# Side-chain substitutions in a minibinder against a helix-turn-helix regulator

The target was a helix-turn-helix transcriptional regulator from Gammaproteobacteria.

Target sequence: MNLSYFSGFKIKALRLKENKNLQEVSEGLGITKTYLSLIENGKKKPSKKIIYKAAHYFSVPENSLVESSSFLQDLAKVADEIDLSDLIVAFEILSKKE

Starting binder: MESPRERFIARLRELRERGNPAELIMLFNYVVQARFESASSEEREELRERVAKVQDDLEKLIQ

In silico complex, binder last:
């Protein structure tokens, strides 16, 4: 697993947790909305500078943006063996409040 | 004997029980969105509404 892409996904999770849109966060990080979208969707890896700025913007430790748990890494490997449609079903089930 | 899907669901439930639903979104984006965007136009069309709904539902869990 490439940890650089996980940093982008963590940034997206933090943005959503604070209920902020791409415009607000991209302005706070000093990057374009398009570039932030690419980072958050795993299309581009964030630079160390962007990780630093994101850590300060969201008030979190830098290492929380670069470390991925072994649990998440293991789940990603299991997912590689599962068809896309089955993955979607799994997330449909877990996305609902029970 | 559990199917791979059933085993994955059980693991996702463990992740959700940790009280951090933001990790569900992170994992969804990593394993589903990238594969969805790389899929054929035909497959994307078939799954687009389901993927979009899952994304919305996961975001509601955080908010």
């Amino acid at each position: 697993m490439n940890l650089s892409y996980f940093s982008g996904f963590k940034i997206k999770a933090l943005r959503l947790k604070e209920n902020k849109n791409l415009q607000e966060v991209s302005e706070g990080l000093g990057i374009t909305k398009t570039y932030l979208s690419l980072i958050e969707n795993g299309k581009k890896k964030p630079s160390k500078k962007i990780i630093y700025k994101a850590a300060h913007y969201f008030s979190v430790p830098e290492n929380s943006l670069v470390e991925s748990s072994s649990f998440l890494q293991d789940l990603a490997k299991v997912a590689d063996e599962i068809d896309l449609s089955d993955l979607i079903v799994a997330f449909e089930i877990l996305s609902k409040k029970e | 004997m559990e199917s791979p899907r059933e085993r994955f669901i059980a693991r996702l439930r463990e992740l959700r029980e940790r009280g951090n639903p933001a990790e569900l979104i992170m994992l969804f984006n990593y394993v589903v969105q990238a594969r969805f965007e790389s899929a054929s136009s035909e497959e994307r069309e078939e799954l687009r509404e389901r993927v979009a709904k899952v994304q919305d539902d996961l975001e509601k869990l955080i908010q």

All structures and binding effects described here were computed, and none was measured.

## Contacts across the three binder helices

When N29E was introduced into the starting binder, the initial reference, the predicted complex was about as tight as before. In helix 2, glutamate kept the asparagine's contact with target F9 and added a salt bridge to target K12. The cost of stripping water from the charges may have offset their attraction. The reference was retained.

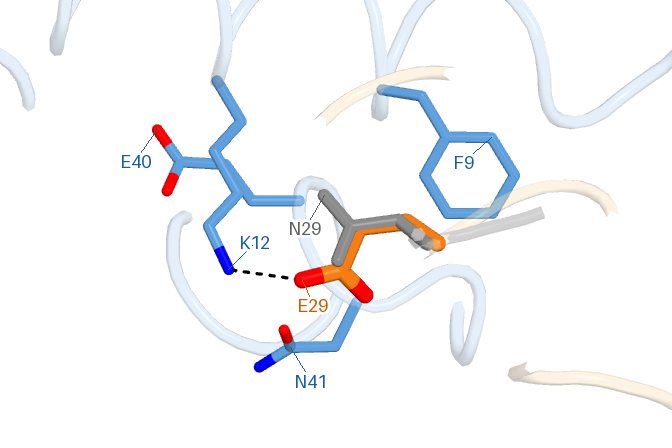
N29E near target F9 and K12, with the old side chain in gray, the new one in orange and target residues in blue. Dashes in these pictures mark polar contacts in a single prediction; some don't hold up in repeat predictions, and the text doesn't count them.

Our model suggested that V54T did not affect recognition of the target. Threonine, a polar residue shaped like valine, lay against target F91 and E92 from helix 3 just as valine had. The site apparently tolerated a hydroxyl, but the substitution was not kept.

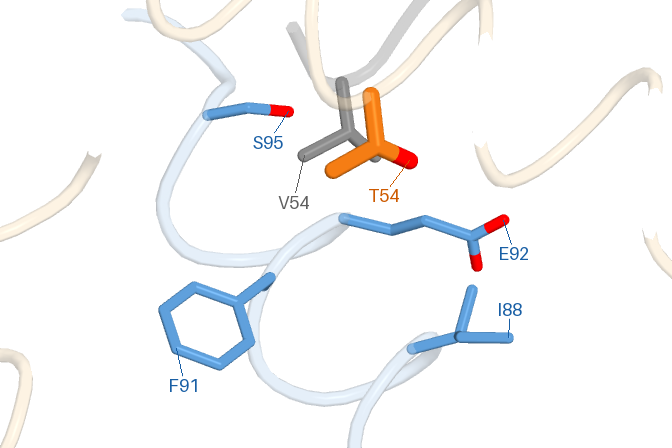
V54T with target I88, F91, E92 and S95.

For F8I, predicted binding was essentially unaffected. The helix 1 phenylalanine had reached target L75, A79, I82, L87, A90 and F91. The smaller isoleucine retained only A79, I82 and L87, while binder I9 gained target I93. Partial hydrophobic filling seemed sufficient, although the reference kept F8.

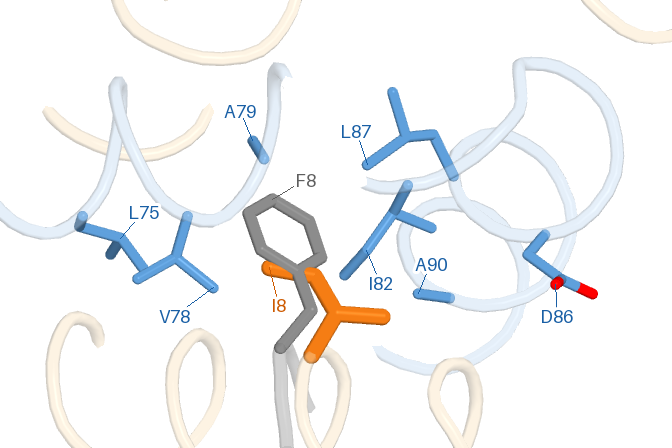
F8I among target L75, A79, I82, L87 and A90.

In silico, R50Y left affinity for the target about the same. The helix 3 arginine had touched target I88 and formed a salt bridge with target E92. Tyrosine kept I88, reached target V89 and hydrogen-bonded to E92, plausibly an even exchange. It was not adopted.

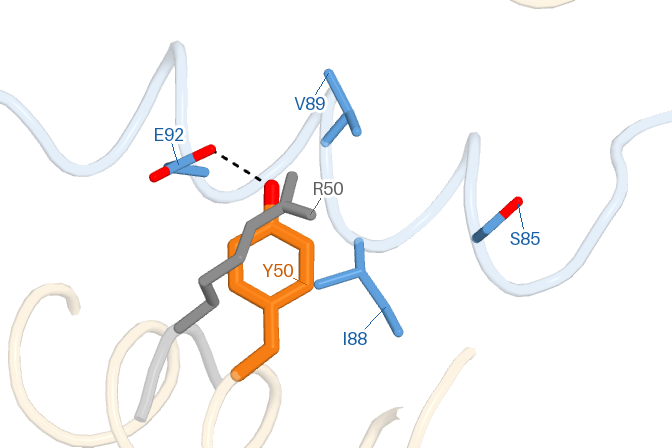
R50Y beside target I88, V89 and E92.

## Around target residues F91 to E98

Variant R13Q showed no appreciable change in computed affinity and was set aside. In helix 1, a salt bridge to target E98 gave way to a glutamine contact with target L94. E98 ends the target chain, where a flexible, solvated ion pair may be worth little.

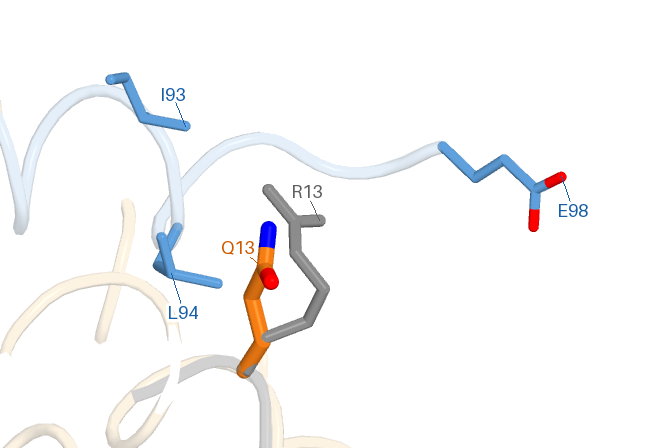
R13Q near target I93, L94 and E98.

The sequence containing L61D was predicted to bind about as tightly as the reference. Leucine, late in helix 3, had rested against target S95 and K97, whereas aspartate found no lasting partner. With other contacts both gained and lost, this edge position appeared dispensable. The reference stood.

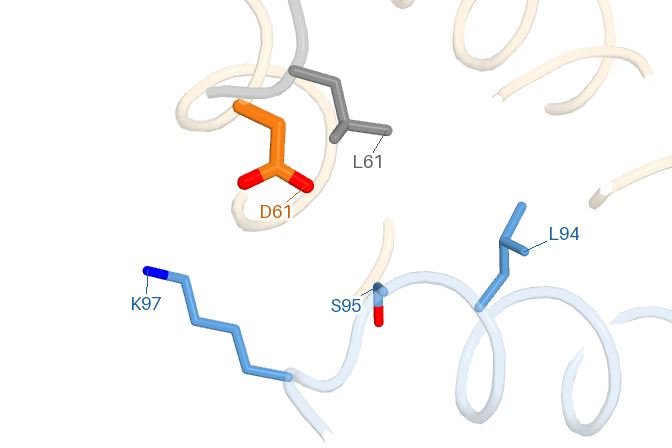
L61D near target L94, S95 and K97.

With F28Y introduced, the modelled complex was no different in strength. Both rings met target F91 from helix 2, and the added hydroxyl made no new hydrogen bond to the target. This mutant was not carried forward either.

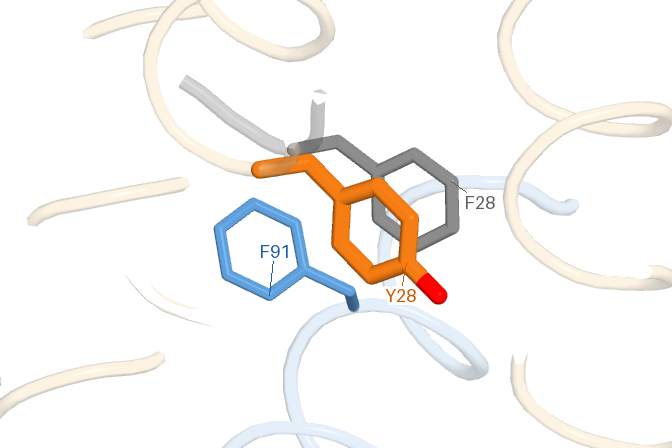
F28Y against target F91.

## Helices 1 and 2 and the binder's ends

Our model suggested that I9Y+L15V+Y30D+V32I hindered recognition of the target, and the mutant was rejected. It could not be placed reliably, so its contacts were unknown. In the reference, binder I9 had touched target A90, L15 target F71 and L72, and V32 target L87 and F91. Binder Y30 had lain against target F6, F9 and A76. A carboxylate on that nonpolar patch was a plausible liability, but no substitution was isolated.

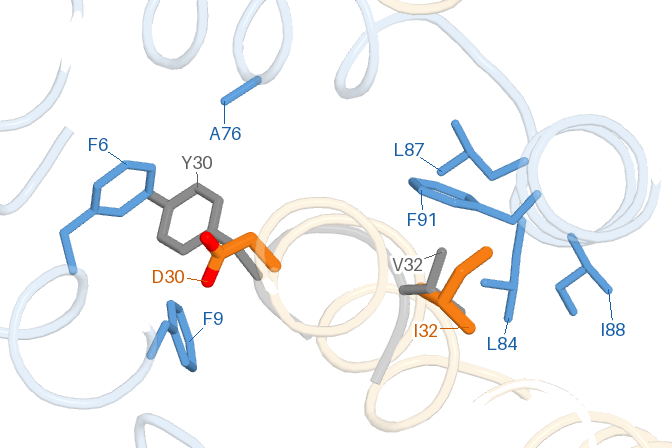
V32I and Y30D laid onto the earlier design's pose, with target F6, F9, A76, L87 and F91.

With R5F+M26V+Y30L+I62V, predicted binding improved greatly, and this mutant became the reference. In helix 1, phenylalanine at position 5 gave up the arginine's salt bridge to target D86 and contact with target V89, instead lying against D86 and target A90. In helix 2, V26 kept target F6 and F9 but not K10 or A13, while L30 kept F6 and F9 and exchanged target A76 for L3. Binder V62 preserved the contacts with target L16 and K17.

Nearby, binder P4 reached target E81, binder R7 formed a salt bridge with it, and binder F8 reached target V78. Compact aliphatic residues may have fitted the target's aromatic patch better while helix 1 settled closer, but the gain could be credited only to the set.

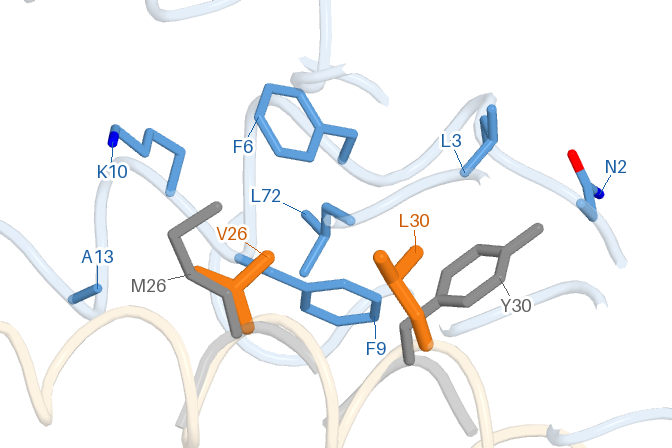
Y30L and M26V facing target L3, F6, F9, K10 and A13.

In silico, R11L did not alter affinity appreciably and was not kept. Leucine maintained this helix 1 position's contact with target L75 and added target F71. Elsewhere, binder E23 gained a salt bridge to target K10 while binder R7 lost its bridge to target E81, so the changes may have cancelled.

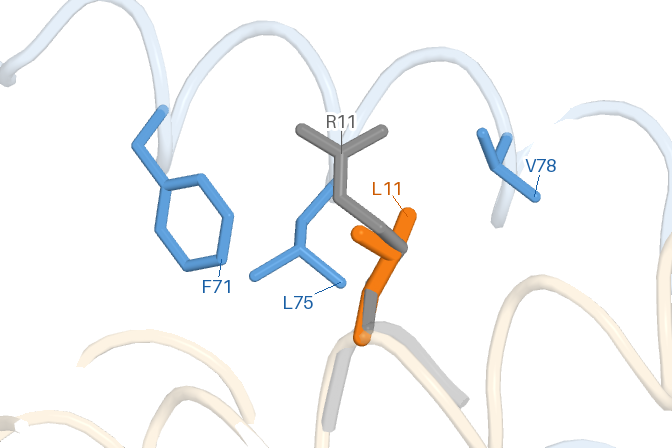
R11L with target F71, L75 and V78.

Variant N20W+N29V+R35V+V62Y showed a large loss in computed affinity and was discarded. No dependable binding arrangement emerged. Binder N20, in a loop, had lacked a stable partner, while N29 had touched target F9 and V62 target L16 and K17. Binder R35 had hydrogen-bonded to the backbone of target A79 and I82 and leaned on target L84. A valine side chain cannot make those bonds, a possible cause that could not be separated from the other substitutions.

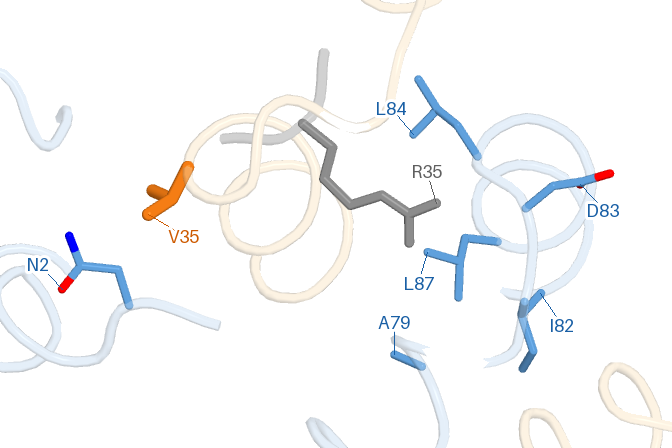
R35V laid onto the earlier design's pose, near target A79, I82 and L84.

The sequence containing R11E bound with essentially unchanged tightness in the model and was not adopted. Glutamate touched target L75 as arginine had, and the bridge from binder R7 to target E81 again disappeared. Since positive, neutral and negative residues fared alike, position 11 probably needed only a short nonpolar stretch beside L75.

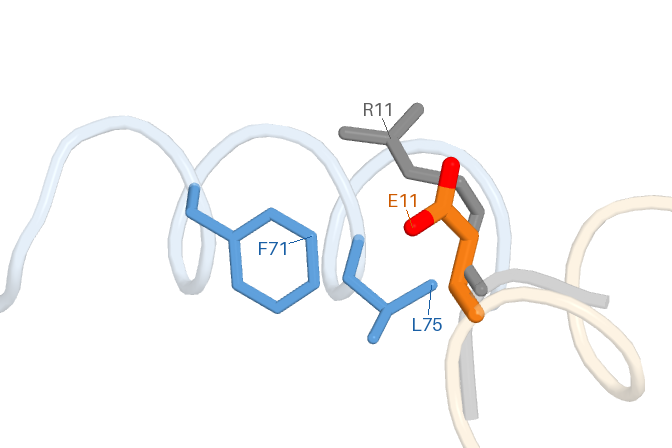
R11E beside target F71 and L75.

When V32I was introduced alone, the predicted complex was about equally tight, and the reference stayed. The larger helix 2 side chain kept target L87 and traded target F91 for L84. This tolerance suggested that V32I had not driven the loss in the earlier mutant containing it, although the background differed.

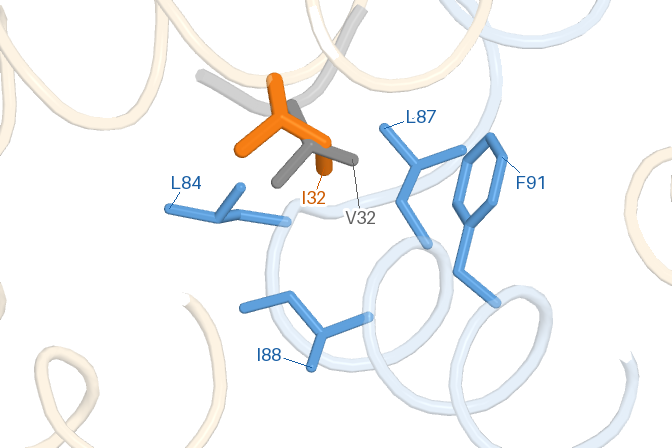
V32I among target L84, L87, I88 and F91.

## Helix 2 and the start of helix 1

Our model suggested that I25L enhanced recognition of the target, and it joined the reference. Isoleucine in helix 2 had only grazed target L16, whereas leucine rested against target A13. Moving the branch point away from the backbone may have fitted this small residue better, and leucine also generally favors helices more than isoleucine does.

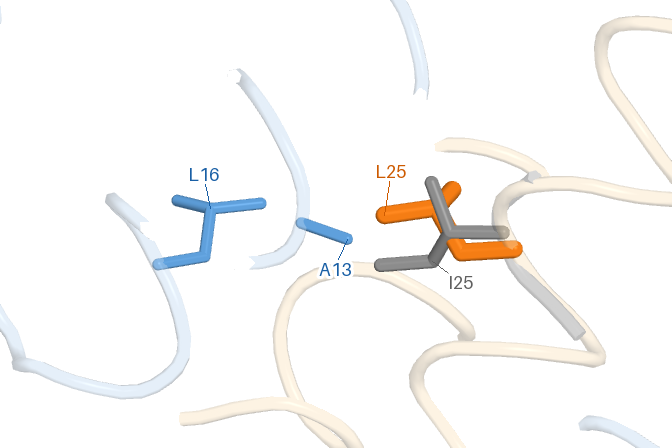
I25L next to target A13 and L16.

For V26I+N29R+V31I+F36Y, all in helix 2, predicted binding suffered, and the reference was retained. Binder I26 added target A13 to its contacts, but binder L25 lost it. Binder I31 kept target A76 and A79 and exchanged target F91 for L87. Binder R29 still touched target F9 and hydrogen-bonded to the backbone of target E40 and N41, but brought its positive charge near target K12. Position 36 only brushed target L84 with either ring. Crowding or repulsion could have contributed, though neither was isolated.

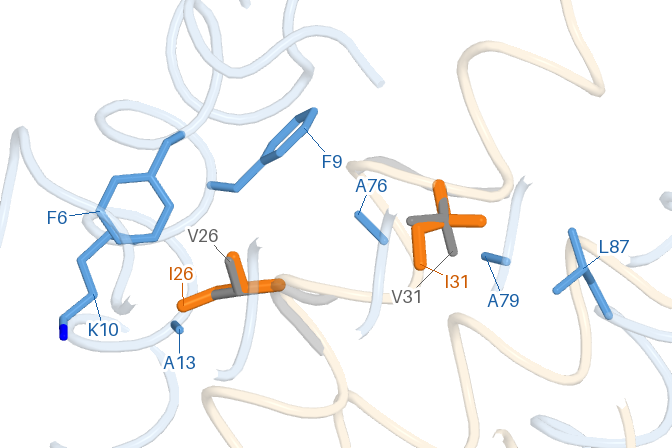
V26I and V31I with target F6, F9, A13, A76, A79 and L87.

In silico, P4I+F5L+L27D+F28I lowered affinity sharply and was rejected. In helix 1, I4 made only glancing contacts where proline had met target E81 and I82, and L5 shifted from target D86 and A90 to I82 and L87. In helix 2, I28 still touched target F91. Binder L27 had sat among target L72, L75, A76 and F91, of which aspartate retained only L72. A charge in this hydrophobic site was a likely, but unproven, contributor.

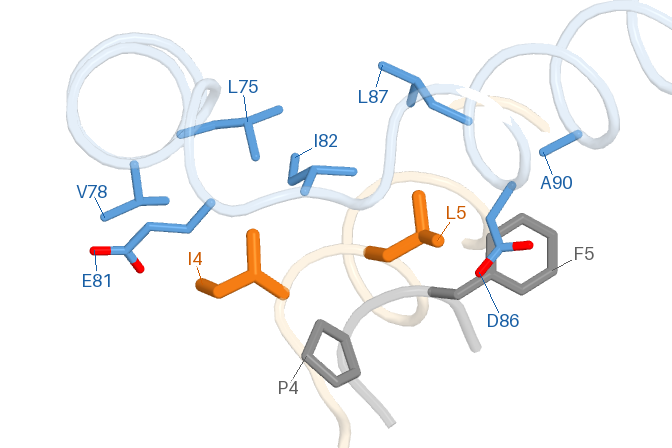
F5L and P4I near target E81, I82, D86, L87 and A90.

## What the target wants from a binder

The best design carried R5F+I25L+M26V+Y30L+I62V. It had a confidently modelled interface and was predicted to bind far better than the starting binder.

Final binder: MESPFERFIARLRELRERGNPAELLVLFNLVVQARFESASSEEREELRERVAKVQDDLEKLVQ

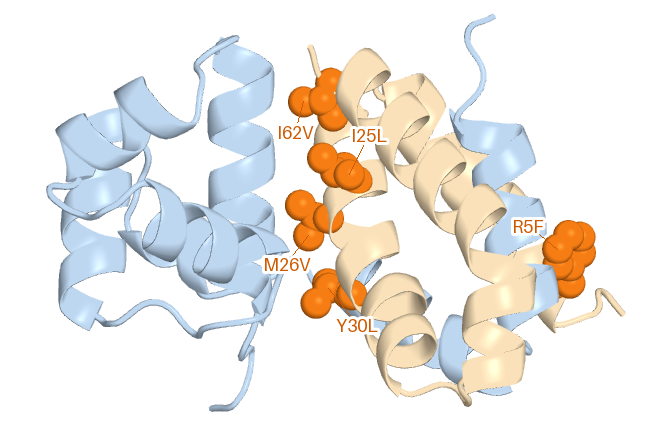
The final complex, with the target in pale blue, the binder in pale orange and side chains differing from the start as orange spheres.

The predictions favored hydrophobic coverage of two target surfaces. Binder F5, F8, I9, L12, L27, F28, V31 and V32 covered the nonpolar face running from target L72 to L94. Binder L25, V26 and L30 covered target F6, F9 and A13, where compact aliphatic side chains appeared suitable. Leucine at position 25 was the only individually demonstrated predicted gain; F5, V26, L30 and V62 were favored as a group.

Binder R16 and R35 hydrogen-bonded to the target backbone, and keeping such long donors appeared prudent, although neither was tested alone. Binder positions 11, 13, 50, 54 and 61 tolerated changes in polarity, and adding or removing a salt bridge made little predicted difference. Mutants with aspartate at position 27 or 30, valine at 35, or larger residues at 26 and 31 together with arginine at 29 were disfavored, always alongside other substitutions.